# Side-chain requirements of a nanobody against a CBS domain protein

A surface that mixes hydrocarbon with charge poses two problems at once: a binder must cover the nonpolar side chains while leaving the charged groups a partner or access to water. The target here, a CBS domain protein from Pseudoxanthomonas, presents such a surface to a nanobody (VHH). All structures and outcomes are computed rather than measured, so every effect on binding is a prediction.

Target sequence: MKVRDVMNPDACVVSLDDTAQQAATLMAENDIASLPVVDEGQLAGVVSDRDIALNVVAEGRSASTSVRDVMTSRAIYCIDDEDVDDVLSRMARLASNRLPVVDHGGKLVGILIRR

Starting nanobody: QVQLVETGGGLVQPGGSLRLSCTASGFTISNYWMTWYRQAPGKQRELVAVINPSGDRTNYTDSVRGRFTISRDNTKNMVYLQMNSLKPEDTAVYYCNVLGDDSWGQGTQVTVSS

In silico complex, binder last:
Amino acid sequence: MKVRDVMNPDACVVSLDDTAQQAATLMAENDIASLPVVDEGQLAGVVSDRDIALNVVAEGRSASTSVRDVMTSRAIYCIDDEDVDDVLSRMARLASNRLPVVDHGGKLVGILIRR
Amino acid sequence: QVQLVETGGGLVQPGGSLRLSCTASGFTISNYWMTWYRQAPGKQRELVAVINPSGDRTNYTDSVRGRFTISRDNTKNMVYLQMNSLKPEDTAVYYCNVLGDDSWGQGTQVTVSS
């Protein structure tokens, strides 16, 4: 069974030019701690509530600070045709509950969620 | 306390049917992908079937496709596995779980033999 068979294809995302406030609002509305960041459908990084706390609030920066300036650009991700159990095992080792899913071209196609 | 309890296993002849039930308590399943896994003696636990939160997306491992049907009832906090056209190779302990969770219940034994 492949990651694409169990992923959520309707991932909540933000763009590079969205604000930290917009990202935090989506996190609060959807009760999630991180969002994939996309640039024209391509995965550009991940932004978390911790990123916003440390890189915006702790630094005294405006809530209008761009997501591109606060995100983690070297995001951990998986490919949609990977084996589900292999990816879930990798997520457990990484202590990650949410993993962006891309196709072979780097386009974001969903998110894999573990409990 | 969070708990998933599997029931409905038993001994059945080849070609027979069983319906497994999974009852969740201590949490609500409605926001989670739910799974059935099985583990045959001497083998690793394998993913058999998955169902999304709303129940409109399902998928199966190739060996059970067309024979098994996963379903859920979010109002009863339950997941089901309808198993038809059972084969001896379906003999295993069956477990239900939340996708990606590593805590396992006792499971329910399914034995298919003549």
């Amino acid at each position: 069974m492949k990651v694409r068979d169990v992923m959520n294809p309707d991932a909540c995302v933000v763009s590079l030019d969205d604000t930290a406030q917009q990202a935090a609002t989506l996190m609060a509305e959807n009760d999630i701690a991180s969002l994939p960041v996309v640039d024209e459908g391509q995965l550009a990084g991940v932004v978390s509530d911790r990123d916003i706390a440390l890189n915006v609030v702790a630094e005294g920066r405006s809530a209008s600070t761009s997501v591109r300036d606060v995100m983690t650009s070297r995001a951990i991700y998986c490919i949609d045709d990977e084996d589900v159990d292999d990816v879930l095992s990798r997520m457990a080792r990484l202590a990650s509950n949410r993993l962006p899913v891309v196709d072979h071209g780097g386009k974001l196609v969903g998110i894999l969620i573990r409990r | 306390q969070v708990q998933l309890v599997e029931t409905g296993g038993g001994l059945v002849q080849p070609g027979g049917s069983l319906r497994l039930s999974c009852t969740a308590s201590g949490f609500t399943i409605s926001n989670y992908w739910m799974t059935w896994y099985r583990q045959a003696p001497g083998k690793q636990r394998e993913l058999v079937a998955v169902i999304n939160p709303s129940g409109d997306r399902t998928n199966y491992t190739d060996s059970v496709r067309g024979r098994f049907t996963i379903s859920r009832d979010n109002t009863k906090n339950m997941v089901y596995l309808q198993m038809n056209s059972l084969k001896p190779e379906d003999t295993a302990v069956y477990y239900c779980n939340v996708l990606g969770d590593d805590s396992w219940g006792q499971g329910t034994q399914v034995t298919v033999s003549s």

Numbering runs sequentially along each chain and follows no antibody scheme. The target offers nonpolar Met1, Val6, Val84 and Leu88, acidic Asp5 and Asp85, and basic Arg114 and Arg115. Substitutions are all in the nanobody, and each mutant is compared with the baseline, the best design so far.

## 1. Leu99→Trp

Leu99→Trp is a large predicted loss for binding. In CDR3, Leu99 packs against the target's Val6 and Leu88 and forms a backbone-to-backbone hydrogen bond with Arg115. The mutant has no reliable pose, suggesting that the indole is too bulky for this space.

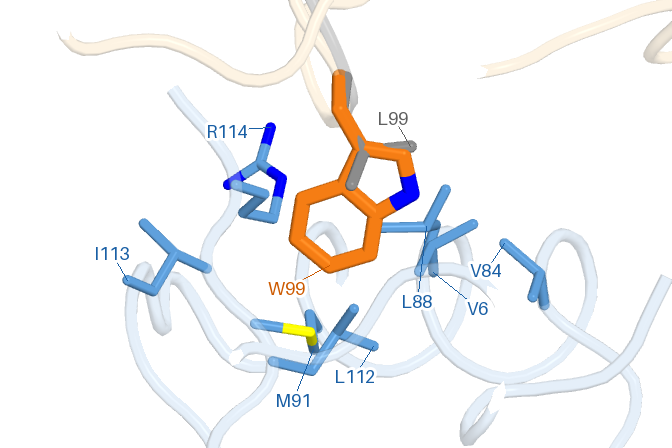
Leu99→Trp laid onto the baseline pose near Val6 and Leu88, with the old side chain gray, the new one orange and target residues blue. In every panel, a dashed line is a polar contact in that particular model; the text goes by what most predictions agree on, which may be fewer bonds.

## 2. Tyr32→Phe and Gly100→Asp

The Tyr32→Phe, Gly100→Asp mutant is predicted to bind far worse. In the baseline, Tyr32 of CDR1 lies against the target's Arg115, and the backbone of Gly100 in CDR3 hydrogen-bonds to Arg114. No credible complex emerges, and the lost hydroxyl and added carboxylate cannot be judged separately.

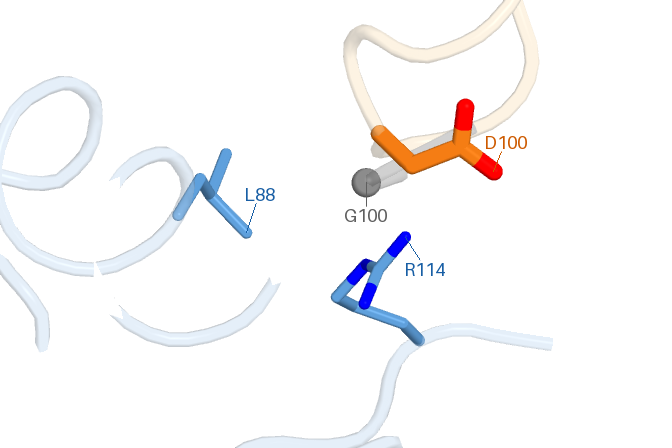
Gly100→Asp beside the target's Leu88 and Arg114.

## 3. Leu99→Asn and Gly100→Lys

Against the baseline, the Leu99→Asn, Gly100→Lys mutant ranks far lower for predicted binding, with no dependable pose. A polar amide replaces the hydrocarbon touching the target's Val6 and Leu88, while a positive charge arrives near Arg114. Either could be responsible.

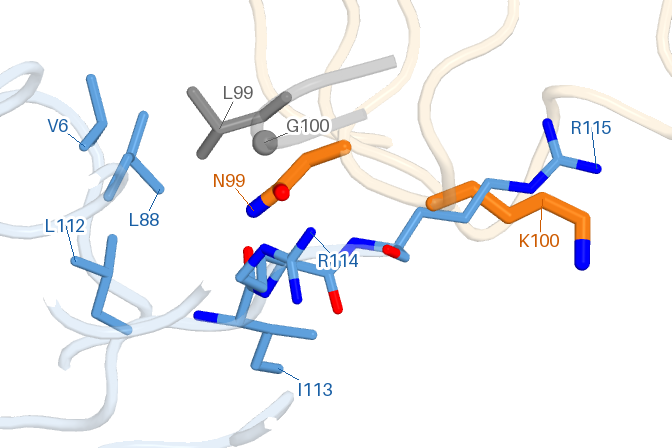
Leu99→Asn and Gly100→Lys laid onto the baseline pose near Val6, Leu88, Arg114 and Arg115.

## 4. Leu99→Val

Leu99→Val brings a large loss in predicted binding and leaves the pose unresolved. Valine is nonpolar but one carbon shorter, and may be unable to reach both Val6 and Leu88 on the target as leucine does.

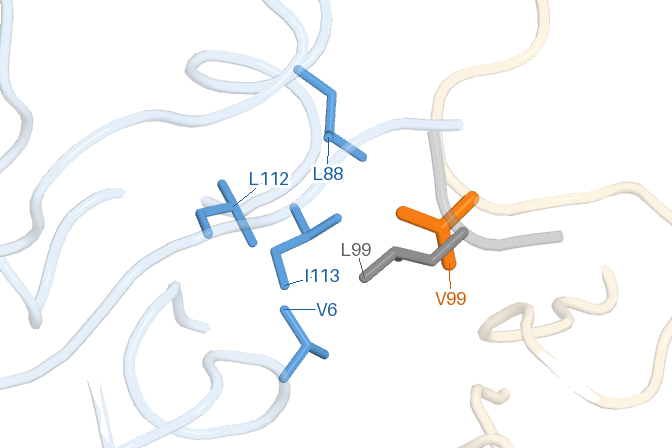
Leu99→Val with the target's Val6, Leu88, Leu112 and Ile113.

## 5. Asn59→Tyr and Asp101→Trp

The Asn59→Tyr, Asp101→Trp mutant is expected to bind much more weakly. Asn59 in CDR2 packs against and hydrogen-bonds to the target's Asp5, while Asp101 in CDR3 rests on Arg115. Two small polar residues become large aromatics, and the absence of a convincing pose cannot be assigned to either alone.

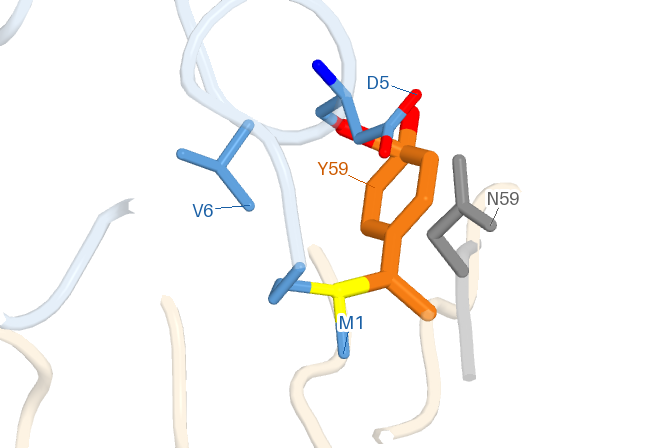
Asn59→Tyr beside the target's Met1, Asp5 and Val6.

## 6. Leu99→His

The Leu99→His mutant ranks far below the baseline for predicted binding and finds no reliable placement. A flat, polar imidazole is probably a poor replacement for leucine against the target's aliphatic Val6 and Leu88.

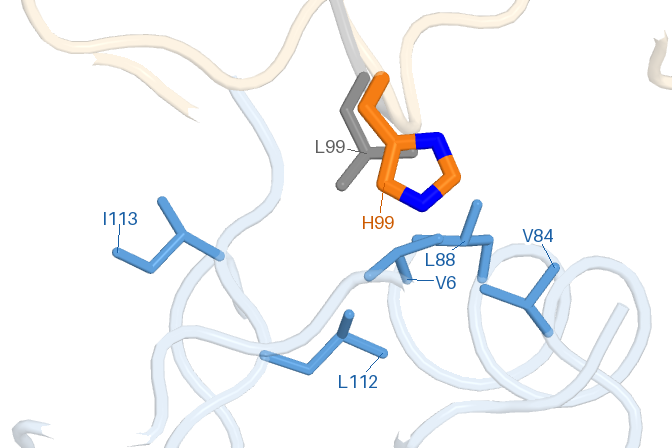
Leu99→His among the target's Val6, Val84, Leu88 and Leu112.

## 7. Tyr32→Trp

Tyr32→Trp is a predicted gain for binding and enters the baseline. Both rings pack against the target's Arg115, but the broader indole may cover the arginine better, as suits a cation–π interaction. Elsewhere, the nanobody's Asn59 gains a hydrogen bond to the backbone of Asp5.

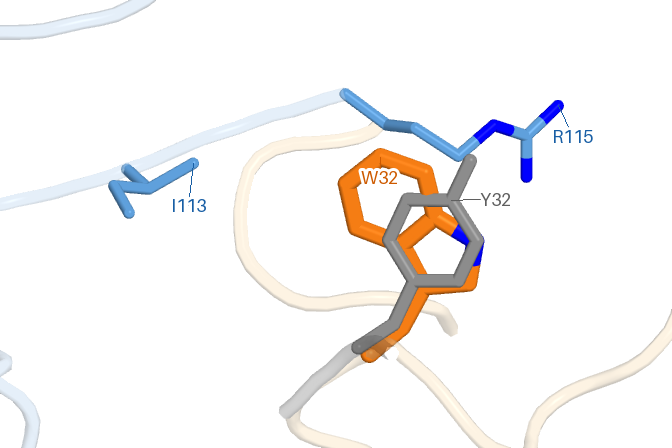
Tyr32→Trp beside the target's Ile113 and Arg115.

## 8. Asn59→Asp and Gly100→Ala

The Asn59→Asp, Gly100→Ala mutant is modelled as a far weaker binder, without a trustworthy pose. Aspartate lacks asparagine's side-chain hydrogen-bond donor and brings a negative charge to the target's Asp5. Alanine adds a methyl group where the backbone bonds to Arg114. The two effects are confounded.

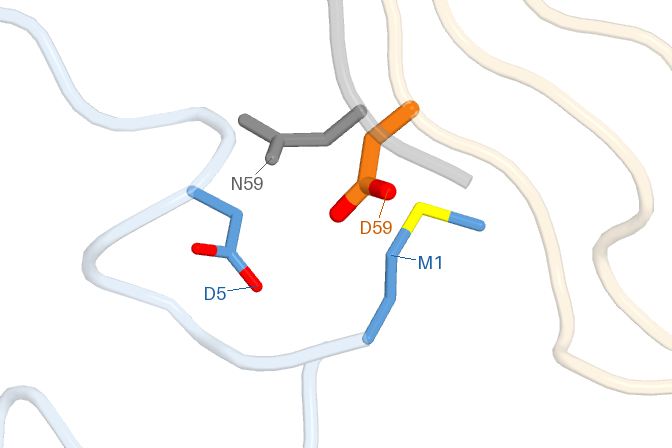
Asn59→Asp beside the target's Met1 and Asp5.

## 9. Leu99→Tyr

Relative to the baseline, the Leu99→Tyr mutant ranks far lower for predicted binding. Leucine's packing on the target's Val6 and Leu88 gives way to an unresolved complex. Together with tryptophan and histidine, this suggests that aromatic rings fit poorly here.

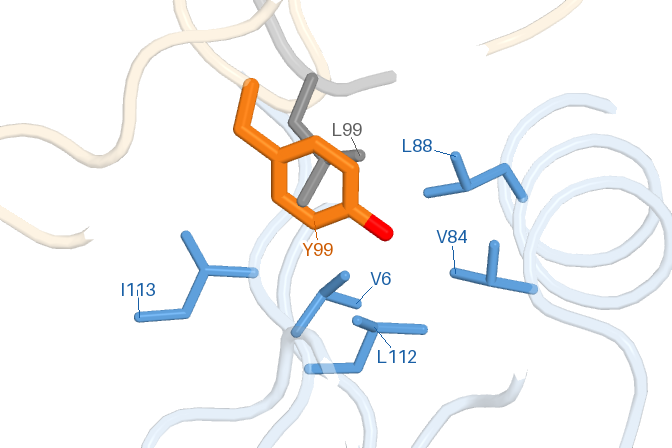
Leu99→Tyr among the target's Val6, Val84, Leu88 and Leu112.

## 10. Leu99→Ile

Leu99→Ile improves predicted binding and joins Trp32 in the baseline. Isoleucine keeps the packing on the target's Val6 and Leu88 and shows the backbone hydrogen bond to Arg115, against which Phe27 of CDR1 now also packs. Since valine shares its β-branching yet fares badly, the advantage probably lies in combining that shape with leucine's volume.

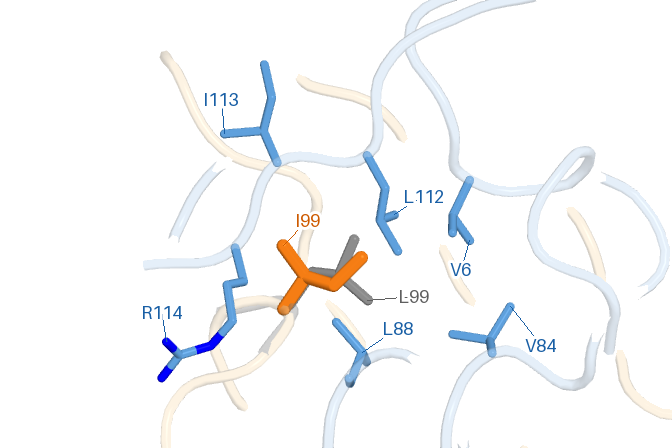
Leu99→Ile with the target's Val6, Leu88, Leu112 and Ile113.

## 11. Asn59→Tyr

The Asn59→Tyr mutant is predicted to bind far worse and has no dependable pose. Tyrosine alone is thus enough for a large loss, perhaps because its ring cannot reproduce the compact amide's hydrogen bond to the backbone of the target's Asp5.

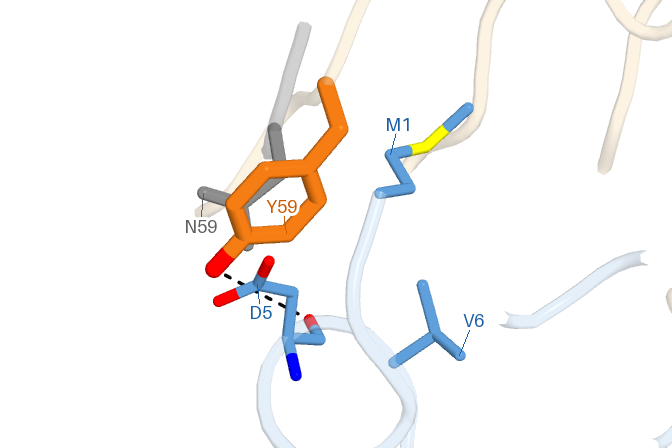
Asn59→Tyr with the target's Met1, Asp5 and Val6.

## 12. Gly100→Lys

Benchmarked against the baseline, the Gly100→Lys mutant ranks far lower for predicted binding, and no credible complex forms. Glycine bonds to the target's Arg114 through its backbone. Lysine could repel that arginine, but mutants containing aspartate or alanine also fare badly, so crowding or lost backbone flexibility may be the common cause.

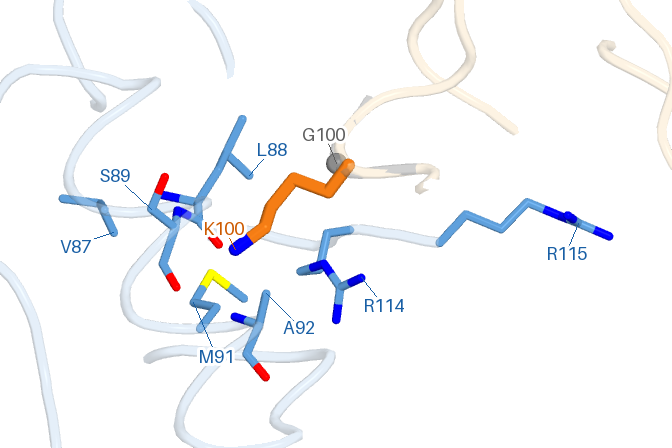
Gly100→Lys laid onto the baseline pose near Leu88, Met91, Arg114 and Arg115.

## 13. Asn59→Arg

Asn59→Arg is a large predicted loss for binding. Arginine packs on the target's Asp5 and forms a salt bridge with it, but the hydrogen bond to that residue's backbone disappears, as does the contact of Phe27 with Arg115. Charge complementarity apparently cannot replace the close fit of the short amide.

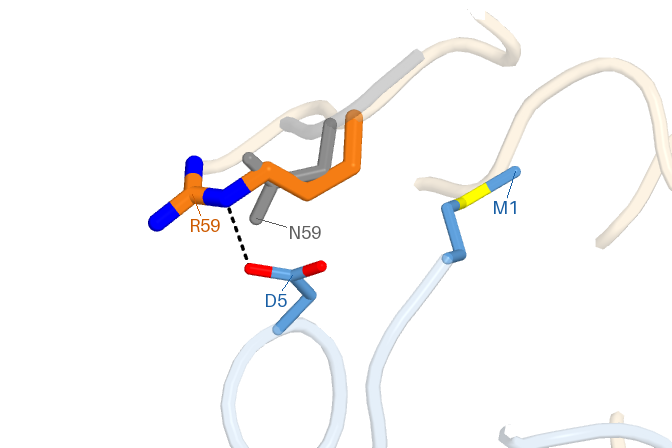
Asn59→Arg beside the target's Met1 and Asp5.

## 14. Gly26→Leu and Phe27→Leu

The Gly26→Leu, Phe27→Leu mutant is expected to bind better, and both CDR1 substitutions enter the baseline. Position 26 has no persistent target contact before or after, and Leu27 packs on Arg115 as phenylalanine did. The nanobody's Trp33 loses a hydrogen bond to the backbone of Val6. These contacts do not explain the gain, and neither substitution can be credited alone.

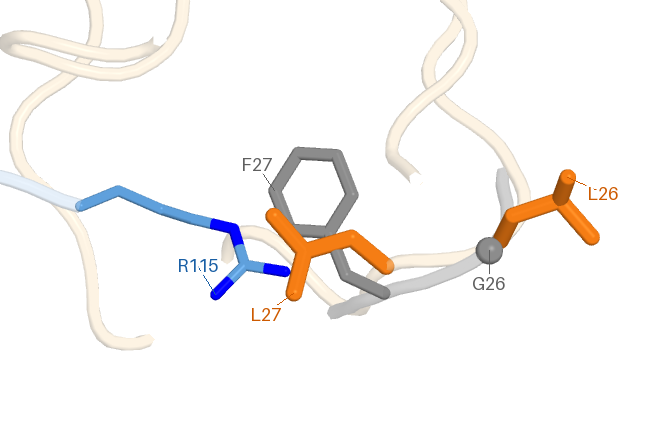
Gly26→Leu and Phe27→Leu, shown with the target's Arg115.

## 15. Ile99→Gly

The Ile99→Gly mutant falls far below the baseline in predicted binding and lacks a reliable pose. Glycine could in principle still bond to the backbone of the target's Arg115, so the loss suggests that side-chain packing on Val6 and Leu88 holds the loop in place.

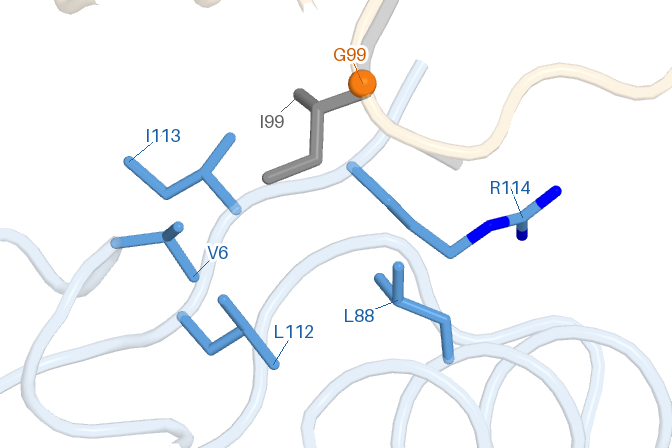
Ile99→Gly laid onto the baseline pose near Val6, Leu88 and Leu112.

## 16. Ile99→Gln

Ile99→Gln is a predicted loss for binding. Glutamine retains the packing on the target's Val6 and Leu88 and the backbone bond with Arg115, and adds a hydrogen bond to the backbone of Ile113. The nanobody's Asn59 gains contact with Met1 and trades its bond to the Asp5 backbone for one to the side chain. The added contacts may not repay the cost of placing an amide against hydrocarbon.

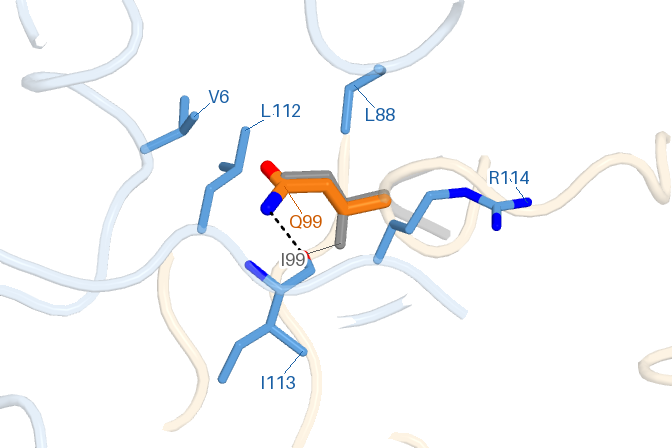
Ile99→Gln with the target's Val6, Leu88 and Ile113.

## What the target asks of a binder

The best design carries Gly26→Leu, Phe27→Leu, Tyr32→Trp and Leu99→Ile. It is predicted to bind far better than the starting nanobody, with a confidently modelled interface.

Final nanobody: QVQLVETGGGLVQPGGSLRLSCTASLLTISNWWMTWYRQAPGKQRELVAVINPSGDRTNYTDSVRGRFTISRDNTKNMVYLQMNSLKPEDTAVYYCNVIGDDSWGQGTQVTVSS

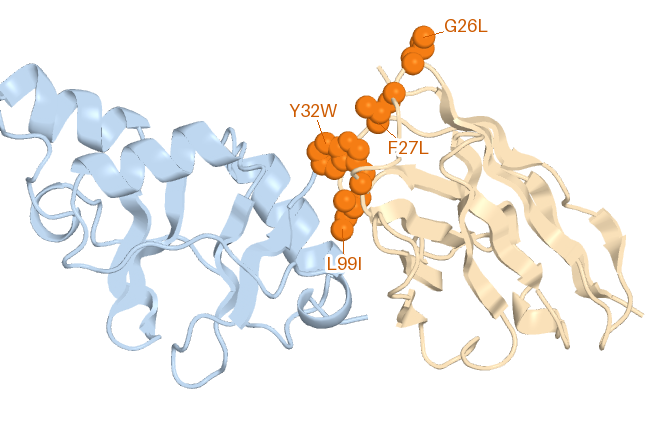
The final complex, with the target pale blue, the nanobody pale orange and the side chains that differ from the start as orange spheres.

The predictions favor a closely fitted aliphatic residue at nanobody position 99, preferably isoleucine, against the target's Val6 and Leu88. They favor retaining Gly100 and Asn59, which hydrogen-bond to Arg114 and the Asp5 backbone respectively. At position 32 they favor tryptophan, which in the final complex touches both Arg114 and Arg115. The nanobody's Leu27, Val98 and Asp101 also surround Arg115, the last forming a salt bridge.

Several supporting residues remain untested. The nanobody's Trp33, Leu47 and Val50 together cover the target's Met1, Val6 and Val84, while Tyr37 hydrogen-bonds to Asp85.

The predictions disfavor aromatic, shortened or polar side chains at position 99, tyrosine or arginine at 59, and lysine, or possibly any side chain, at 100. On this surface, a new salt bridge or hydrogen bond appears to be worth less than a side chain of the right size and shape.